A tryptophan on a helix of the target, a DUF317 domain-containing protein from Streptomyces, is the most distinctive residue of this site, which also offers aspartates, an arginine and some smaller nonpolar side chains.

Target sequence: MTLDHLIDALCAPNQALVLPRGFTAPHSYRGFFDELAFEPTEGVSVGAMLGDAWSARGETFTGYKGGEYTMTGDTPCWLALHGSNGGEEITPELLARMIAAGTLPTTPATA

Starting design, a 94-residue minibinder: PSEELEERLEELLRALRDVKRNYKKIFREGDLGAARRFLKTLEKNLEVVDYMPPEDRKEFLEIYERFKRGEFTQNGFYRIDKAAFALLEAVRRQ

A model of the two together, with the target as the first chain:
Amino acid sequence: MTLDHLIDALCAPNQALVLPRGFTAPHSYRGFFDELAFEPTEGVSVGAMLGDAWSARGETFTGYKGGEYTMTGDTPCWLALHGSNGGEEITPELLARMIAAGTLPTTPATA
Amino acid sequence: PSEELEERLEELLRALRDVKRNYKKIFREGDLGAARRFLKTLEKNLEVVDYMPPEDRKEFLEIYERFKRGEFTQNGFYRIDKAAFALLEAVRRQ
Repeated sequence: MTLDHLIDALCAPNQALVLPRGFTAPHSYRGFFDELAFEPTEGVSVGAMLGDAWSARGETFTGYKGGEYTMTGDTPCWLALHGSNGGEEITPELLARMIAAGTLPTTPATA
Repeated sequence: PSEELEERLEELLRALRDVKRNYKKIFREGDLGAARRFLKTLEKNLEVVDYMPPEDRKEFLEIYERFKRGEFTQNGFYRIDKAAFALLEAVRRQ
């Protein structure tokens, strides 16, 4: 899915929802340097993922070979370790599975 | 007119970059400084909405009213960013 589709999809769930399988830390994807990847990360909130995804929109990244690439709303998004040309494209189905596994924090000690 | 509109949109997008750099302070630490600075820039440049498609204009103004009440959200900033960027691209193509 594109970066704008990803951000739009992340806006809908409860922002406090914590995903056992999520992502963080945007970077240039080594498989296609002009495409965007996120570091696979456990136990992140939808709100944190939204912040990281939005922070990448319009930002210029250095590719693995040193080229500069500006990521836009039309940029395809990947789940990949930094520097890896493996990983997988983030699809609506994959994202829906990630969100469906999410849980809200059960400790409301902070009101 | 199109140069002035472009300058206003660039100022707005520059202020949004400031919010992006501070989003953890805003949403994780409750430090609303950058959000309030952006709101002032937004108010200064609000006439850009007059050049937007009707759906974008409506959503933009709804978000602006929420921000005036201190209701800052990441989704709100993202939607303003998207609308402003789309308009800037449209202006540059003409």

All structures and changes in binding here come from computation, not measurement.

At the start, target W54 meets V19 and K20 from the binder's helix 1, and F77, Y78 and D81 from its helix 4. Each variant is made from, and compared with, the current lead, initially the starting design.

Problem 1. Would the binder be expected to bind better or worse after F85D?

Solution. Far better, by prediction. On helix 4, the binder's phenylalanine only grazes target R57, whereas aspartate forms a salt bridge with it. Binder D81 also gains a bridge to R57, while binder Y23 and Y78 settle against target S55 and D8, respectively. Surrounding the arginine with negative charge probably explains the gain. This variant becomes the current lead.

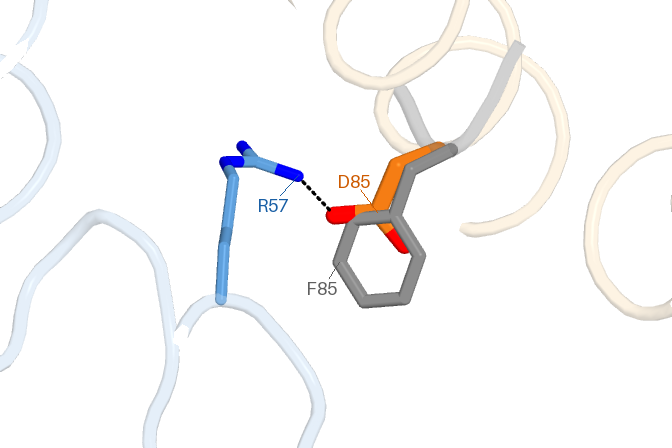
F85D beside target R57, with the old side chain in gray, the new one in orange and the target in blue. These views use one predicted model apiece and draw its polar contacts as dashes; the text goes by what most predictions agree on, which may be fewer bonds.

Problem 2. Does the Y78D variant show enhanced predicted affinity over the current lead?

Solution. No, it is greatly diminished. Binder Y78, on helix 4, lies against target D4, I7, D8, W54 and R57, and hydrogen-bonds to both aspartates. With aspartate in its place, the binder cannot be positioned reliably. Losing the ring and bringing negative charge near D4 and D8 are both likely costs. Y78 stays.

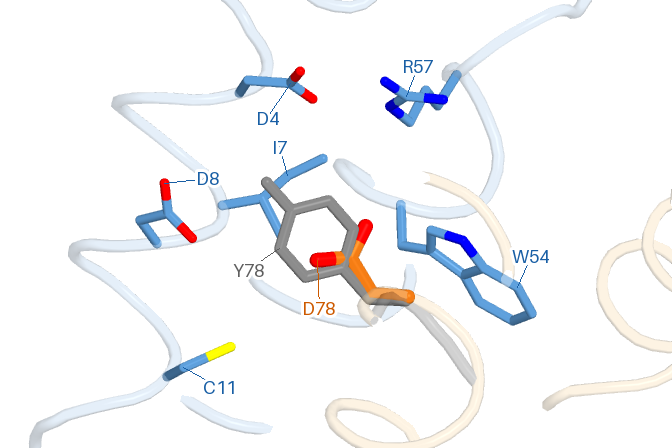
Y78D laid onto the current lead's pose, among target D4, I7, D8, W54 and R57.

Problem 3. What is the computed binding verdict on K20R?

Solution. Unfavorable: weaker binding is predicted. Binder K20, on helix 1, rests against target W54 and S55 and hydrogen-bonds to the backbone of R57. Arginine keeps these contacts and adds a salt bridge to target E59, as does binder R21. The contacts therefore do not explain the decline. The lead keeps lysine.

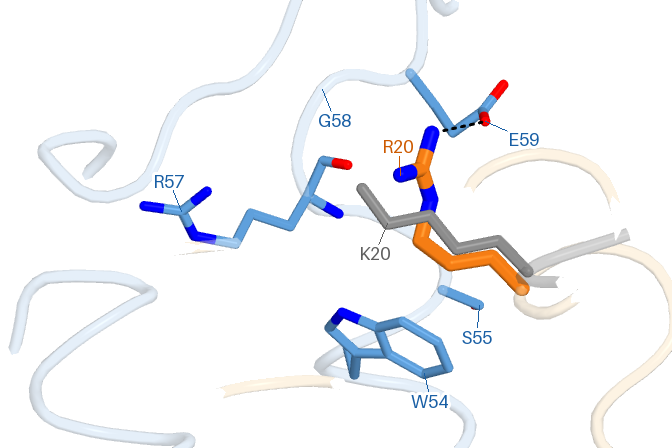
K20R with target W54, S55, R57 and E59.

Problem 4. Does K24A weaken the modelled interaction between the binder and the target?

Solution. Yes, it is predicted to weaken greatly. Binder K24, on helix 1, only brushes target D52, and alanine makes no lasting contact, although binder L16 now reaches target W54. Lost attraction between the lysine and D52 may contribute, but so marginal a contact hardly accounts for so large an effect. K24 is retained.

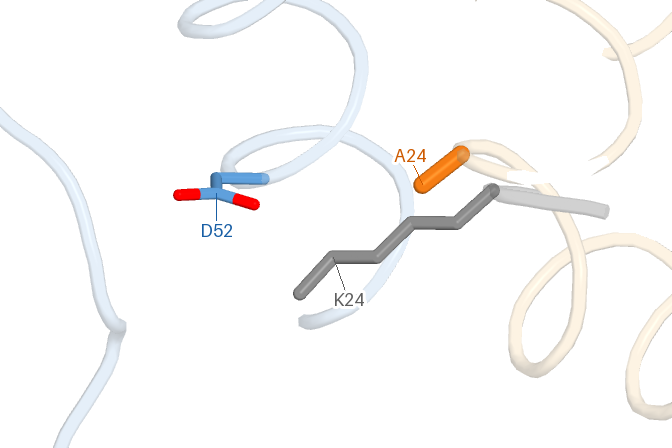
K24A near target D52.

Problem 5. Is the Y78V variant expected to outperform the current lead at binding?

Solution. No, it underperforms. Valine finds nonpolar contacts with target C11, L50 and W54, but seems too short to replace tyrosine against D4, I7 and D8. Binder N75 gains a hydrogen bond to the target backbone at C11, while binder Q74 loses one at G51. The salt bridges from binder R79 to target D8 and from binder D81 to target R57 also disappear. The lead is unchanged.

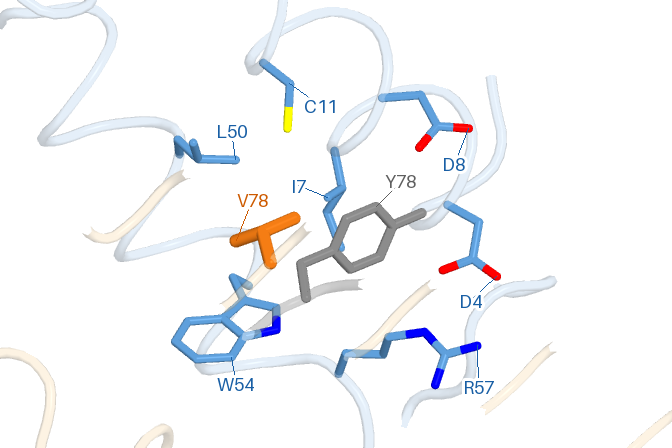
Y78V among target D4, I7, D8, C11, L50 and W54.

Problem 6. Would predicted binding be better or worse after D81P?

Solution. Far worse, apparently. Binder D81 hydrogen-bonds to target W54 and pairs with the charge of R57. Proline can do neither and, lacking a backbone amide hydrogen, may also distort helix 4. No dependable bound arrangement emerges, and D81 stays.

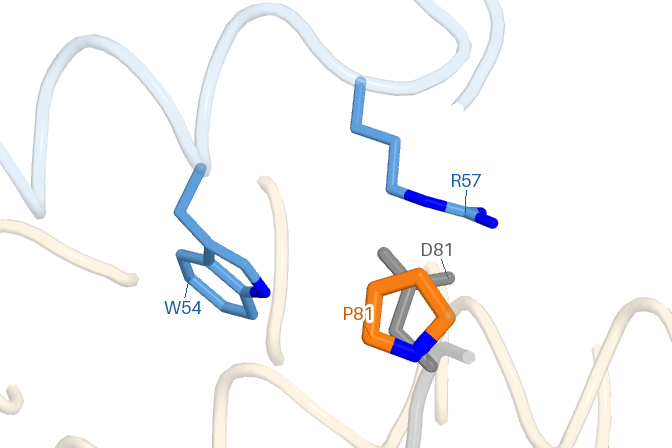
D81P beside target W54 and R57.

Problem 7. Does the Y78W variant show enhanced computed affinity over the current lead?

Solution. No, it is comparable. Tryptophan covers the same target residues as tyrosine and still hydrogen-bonds to D8, though no longer to D4. This suggests that a broad ring with a hydrogen-bond donor matters more than the particular bonds to D4. With nothing gained, the lead keeps tyrosine.

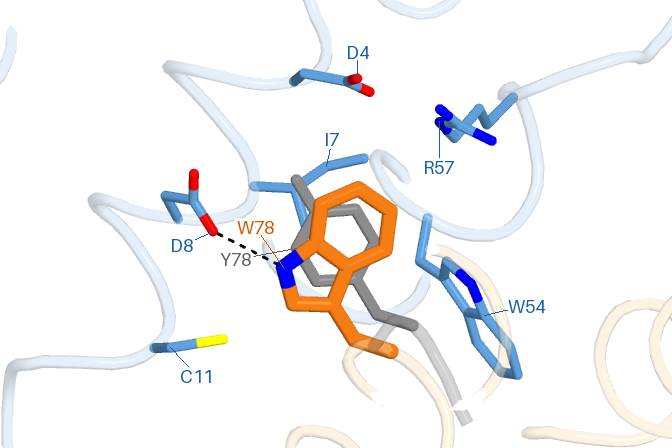
Y78W with target D4, I7, D8, W54 and R57.

Problem 8. What is the predicted binding verdict on Y78R?

Solution. Unfavorable: much weaker binding is expected. The tyrosine's packing and hydrogen bonds give way to a complex with no trustworthy geometry. Arginine could in principle pair with target D4 or D8, but its flexible chain probably substitutes poorly for a ring, and target R57 may repel it. The mutation is dropped.

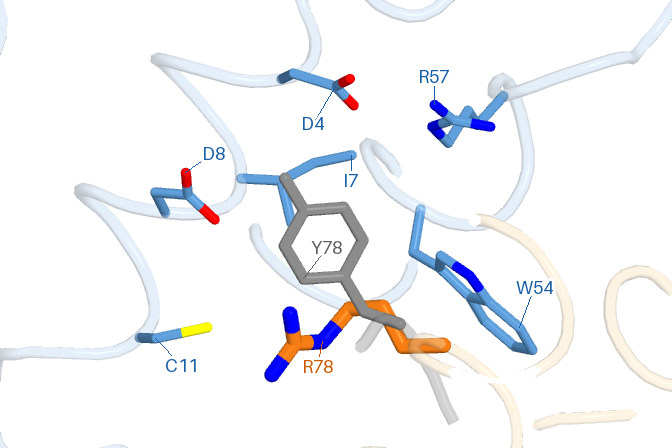
Y78R among target D4, I7, D8, W54 and R57.

Problem 9. Is F77I/D81W predicted to weaken the interaction with the target?

Solution. Yes, it weakens it. On helix 4, isoleucine touches target W54 as F77 does. Binder W81 leans on target W54 and R57 but gives up the aspartate's hydrogen bond and salt bridge. Elsewhere, binder K20 gains polar contacts with target S55 and E59, binder V19 leaves W54, and binder Q74 and Y78 lose hydrogen bonds to the target backbone. Removing the carboxylate is a plausible cause, although neither mutation is tested alone. Neither is kept.

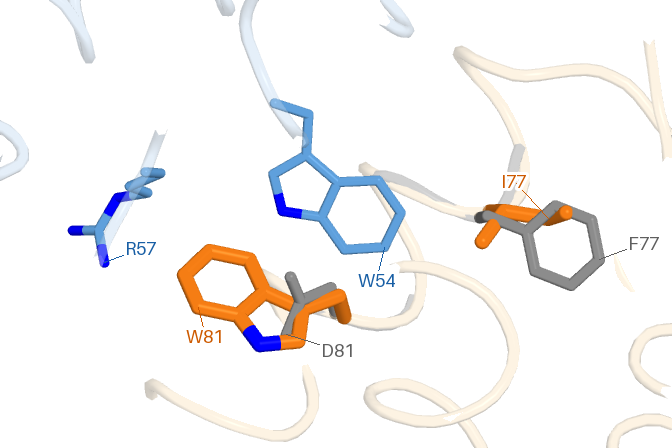
F77I/D81W by target W54 and R57, with the old binder laid onto the new pose.

Problem 10. Does the Y78T variant outperform the current lead in modelled binding?

Solution. No, it underperforms by a wide margin. Threonine still touches target I7 and W54, but loses the tyrosine's hold on D4, D8 and R57. New packing of binder L16 and D81 against W54 does not compensate. Like valine, threonine seems too small for this surface, and its more polar side chain may suit the nonpolar part less well. Y78 remains.

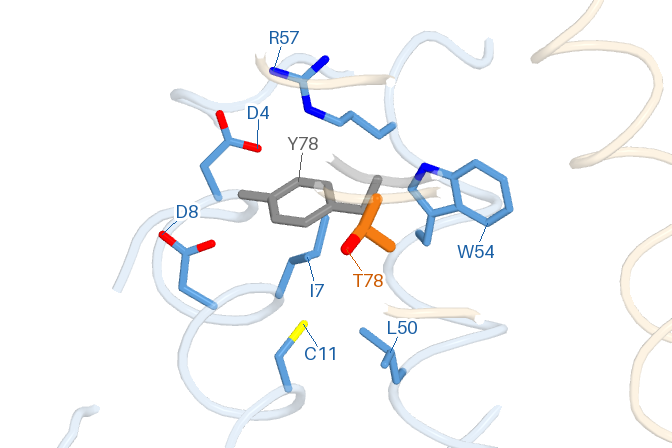
Y78T with target D4, I7, D8, L50, W54 and R57.

Problem 11. Would the binder be predicted to bind better or worse after K20F?

Solution. Far worse, it seems, and where the binder sits becomes uncertain. Lysine offers both a slender hydrocarbon chain for target W54 and a donor for the backbone of R57. Phenylalanine is bulkier and its side chain has no donor, either of which could matter. K20 stays.

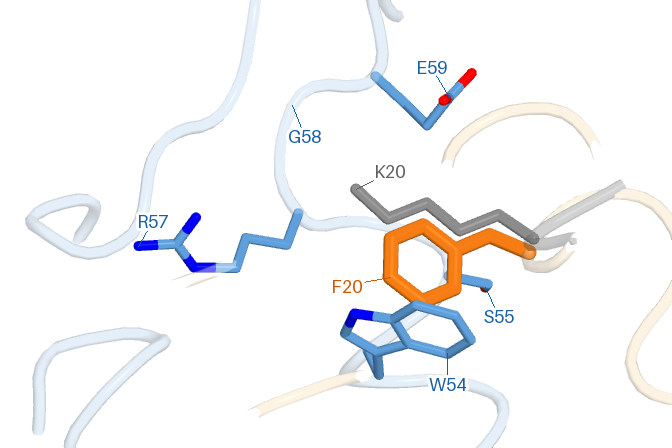
K20F laid onto the current lead's pose, near target W54, S55, R57 and E59.

Problem 12. Does the D81E/D85V variant show enhanced predicted affinity over the current lead?

Solution. No, it is diminished. Binder E81 preserves the hydrogen bond to target W54 and the salt bridge to R57, and binder L16 gains contact with W54. Valine at 85, however, gives up that position's bridge to R57 and finds no stable partner. That loss is the likelier cause, though the pair does not isolate it. Both aspartates stay.

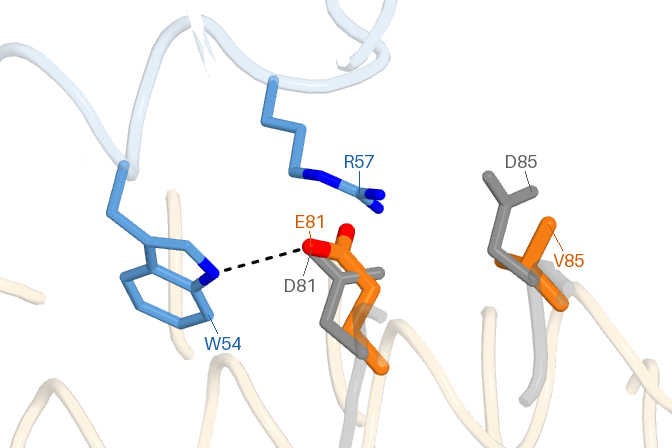
D81E/D85V beside target W54 and R57.

Problem 13. What is the modelled binding verdict on R28E?

Solution. Unfavorable: binding is computed to be weaker. Binder R28, on helix 1, skims target A48 and D52, and glutamate keeps only the faint contact with A48. Binder L16 again meets target W54. Negative charge near D52 may be repelled even at the edge of the interface. The lead is unchanged.

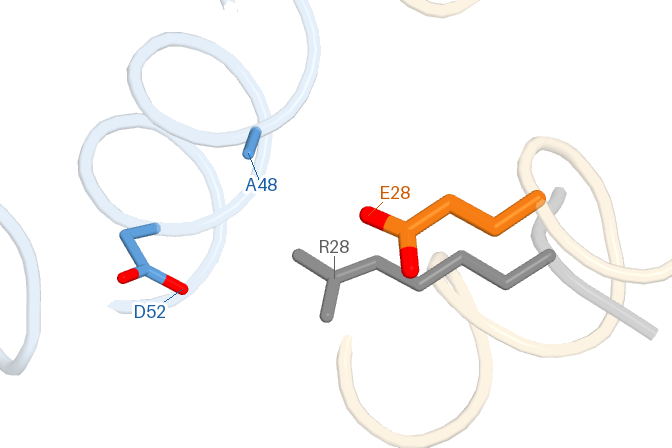
R28E near target A48 and D52.

Problem 14. Does K20I weaken the predicted interaction between the binder and the target?

Solution. Yes, severely, and no convincing placement of the binder is found. Isoleucine is shorter than lysine, branched and uncharged, and cannot reproduce its side chain's hydrogen bonding at the target backbone near R57. Together with K20F, this suggests that hydrophobicity alone is insufficient at this spot beside target W54. Lysine is retained.

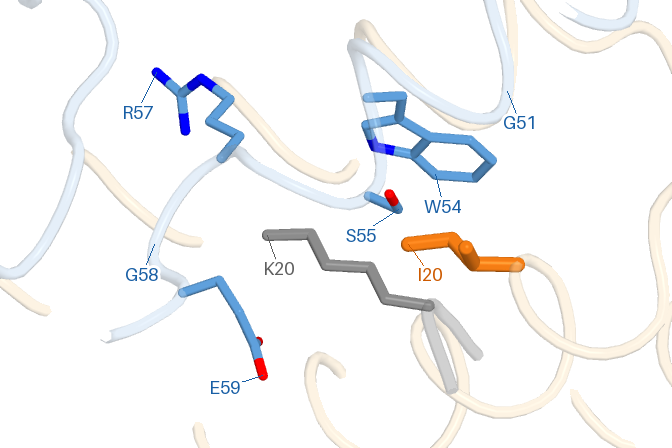
K20I laid onto the current lead's pose, with target G51, W54, S55, R57 and E59.

Problem 15. Is the Y23R/R28M variant predicted to outperform the current lead at binding?

Solution. Yes, it outperforms. Binder Y23, on helix 1, lies along target G51, D52 and S55 and hydrogen-bonds to D52. Arginine makes a salt bridge with D52 instead, stays against G51 and hydrogen-bonds to its backbone. Binder M28 keeps a glancing contact with target A48 but none with D52. Closer charge pairing with D52 may be the benefit, though neither mutation can be credited alone. Both enter the current lead.

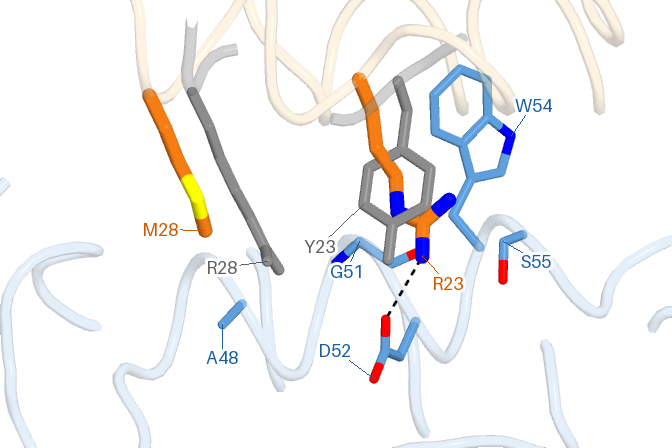
Y23R/R28M among target A48, G51, D52 and S55.

Problem 16. Would computed binding be better or worse after Q74I?

Solution. Better. Binder Q74, on helix 4, touches target L50 and hydrogen-bonds to the backbone of G47 and G51. Isoleucine forfeits those bonds but nestles against both L50 and W54. Binder L16 also reaches W54, and binder R23 meets target S55. Burying nonpolar surface probably outweighs hydrogen bonds for which water can compete. Q74I joins the current lead.

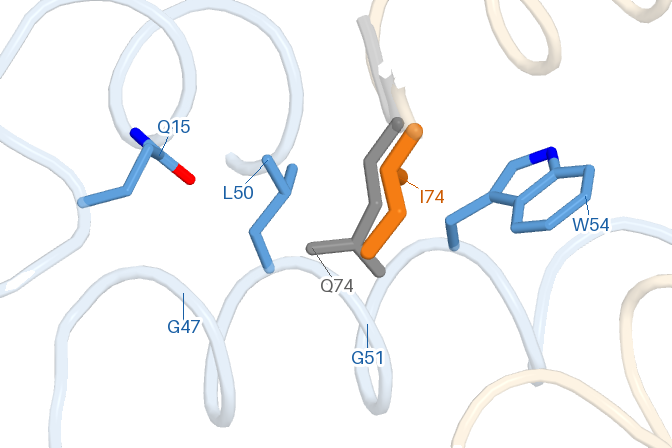
Q74I with target G47, L50, G51 and W54.

Problem 17. Does the N75P/D81E variant show enhanced modelled affinity over the current lead?

Solution. No, the two are comparable. On helix 4, proline keeps the asparagine's contact with target C11 and adds L50. Glutamate preserves the aspartate's bonds to target W54 and R57 and also rests against R57, which binder K82 ceases to do. Binder K20 gains a hydrogen bond to the backbone of W54. Both mutations seem tolerated, although opposing effects could cancel. Neither is carried forward.

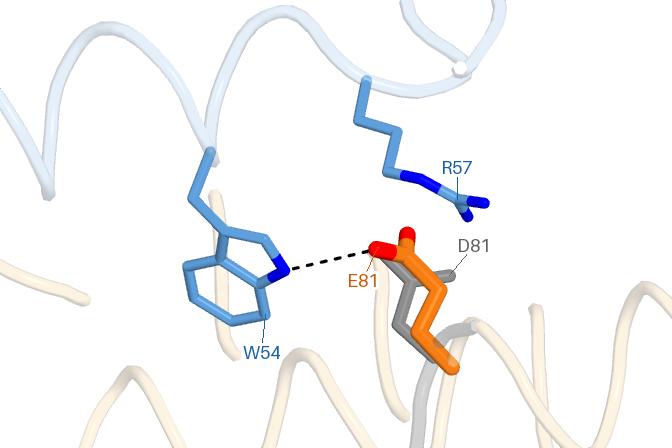
D81E beside target W54 and R57.

The best design of the series is Y23R/R28M/Q74I/F85D. It is predicted to bind far better than the starting design, and its interface is modelled with confidence.

Final sequence: PSEELEERLEELLRALRDVKRNRKKIFMEGDLGAARRFLKTLEKNLEVVDYMPPEDRKEFLEIYERFKRGEFTINGFYRIDKAADALLEAVRRQ

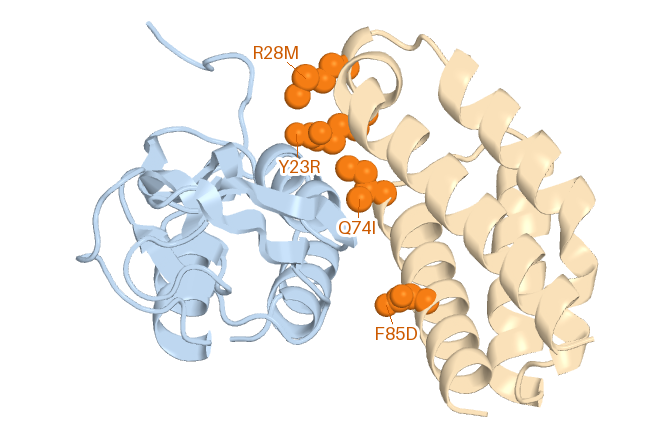
The whole final complex, with the target in pale blue, the binder in pale orange and the side chains that differ from the start as orange spheres.

The predictions favor a binder that surrounds target W54 with nonpolar surface, here from L16, V19, I74, F77 and the stem of K20. At binder position 78 they favor a large aromatic side chain that can donate a hydrogen bond, tyrosine or tryptophan, spanning target D4, I7, D8, W54 and R57. At position 20, lysine fares best of the residues tried, ahead even of arginine.

Around this core, they favor complementary charge. Binder carboxylates at 81 and 85 face target R57, with the one at 81 also bonding to W54. Binder R79 and K82 face target D8, and R23, tested only together with M28, faces target D52. Binder K24 is worth keeping despite its slight contact.

The predictions argue against small or charged residues at binder position 78, purely hydrophobic ones at 20 and probably at 85, proline at 81, and glutamate at 28.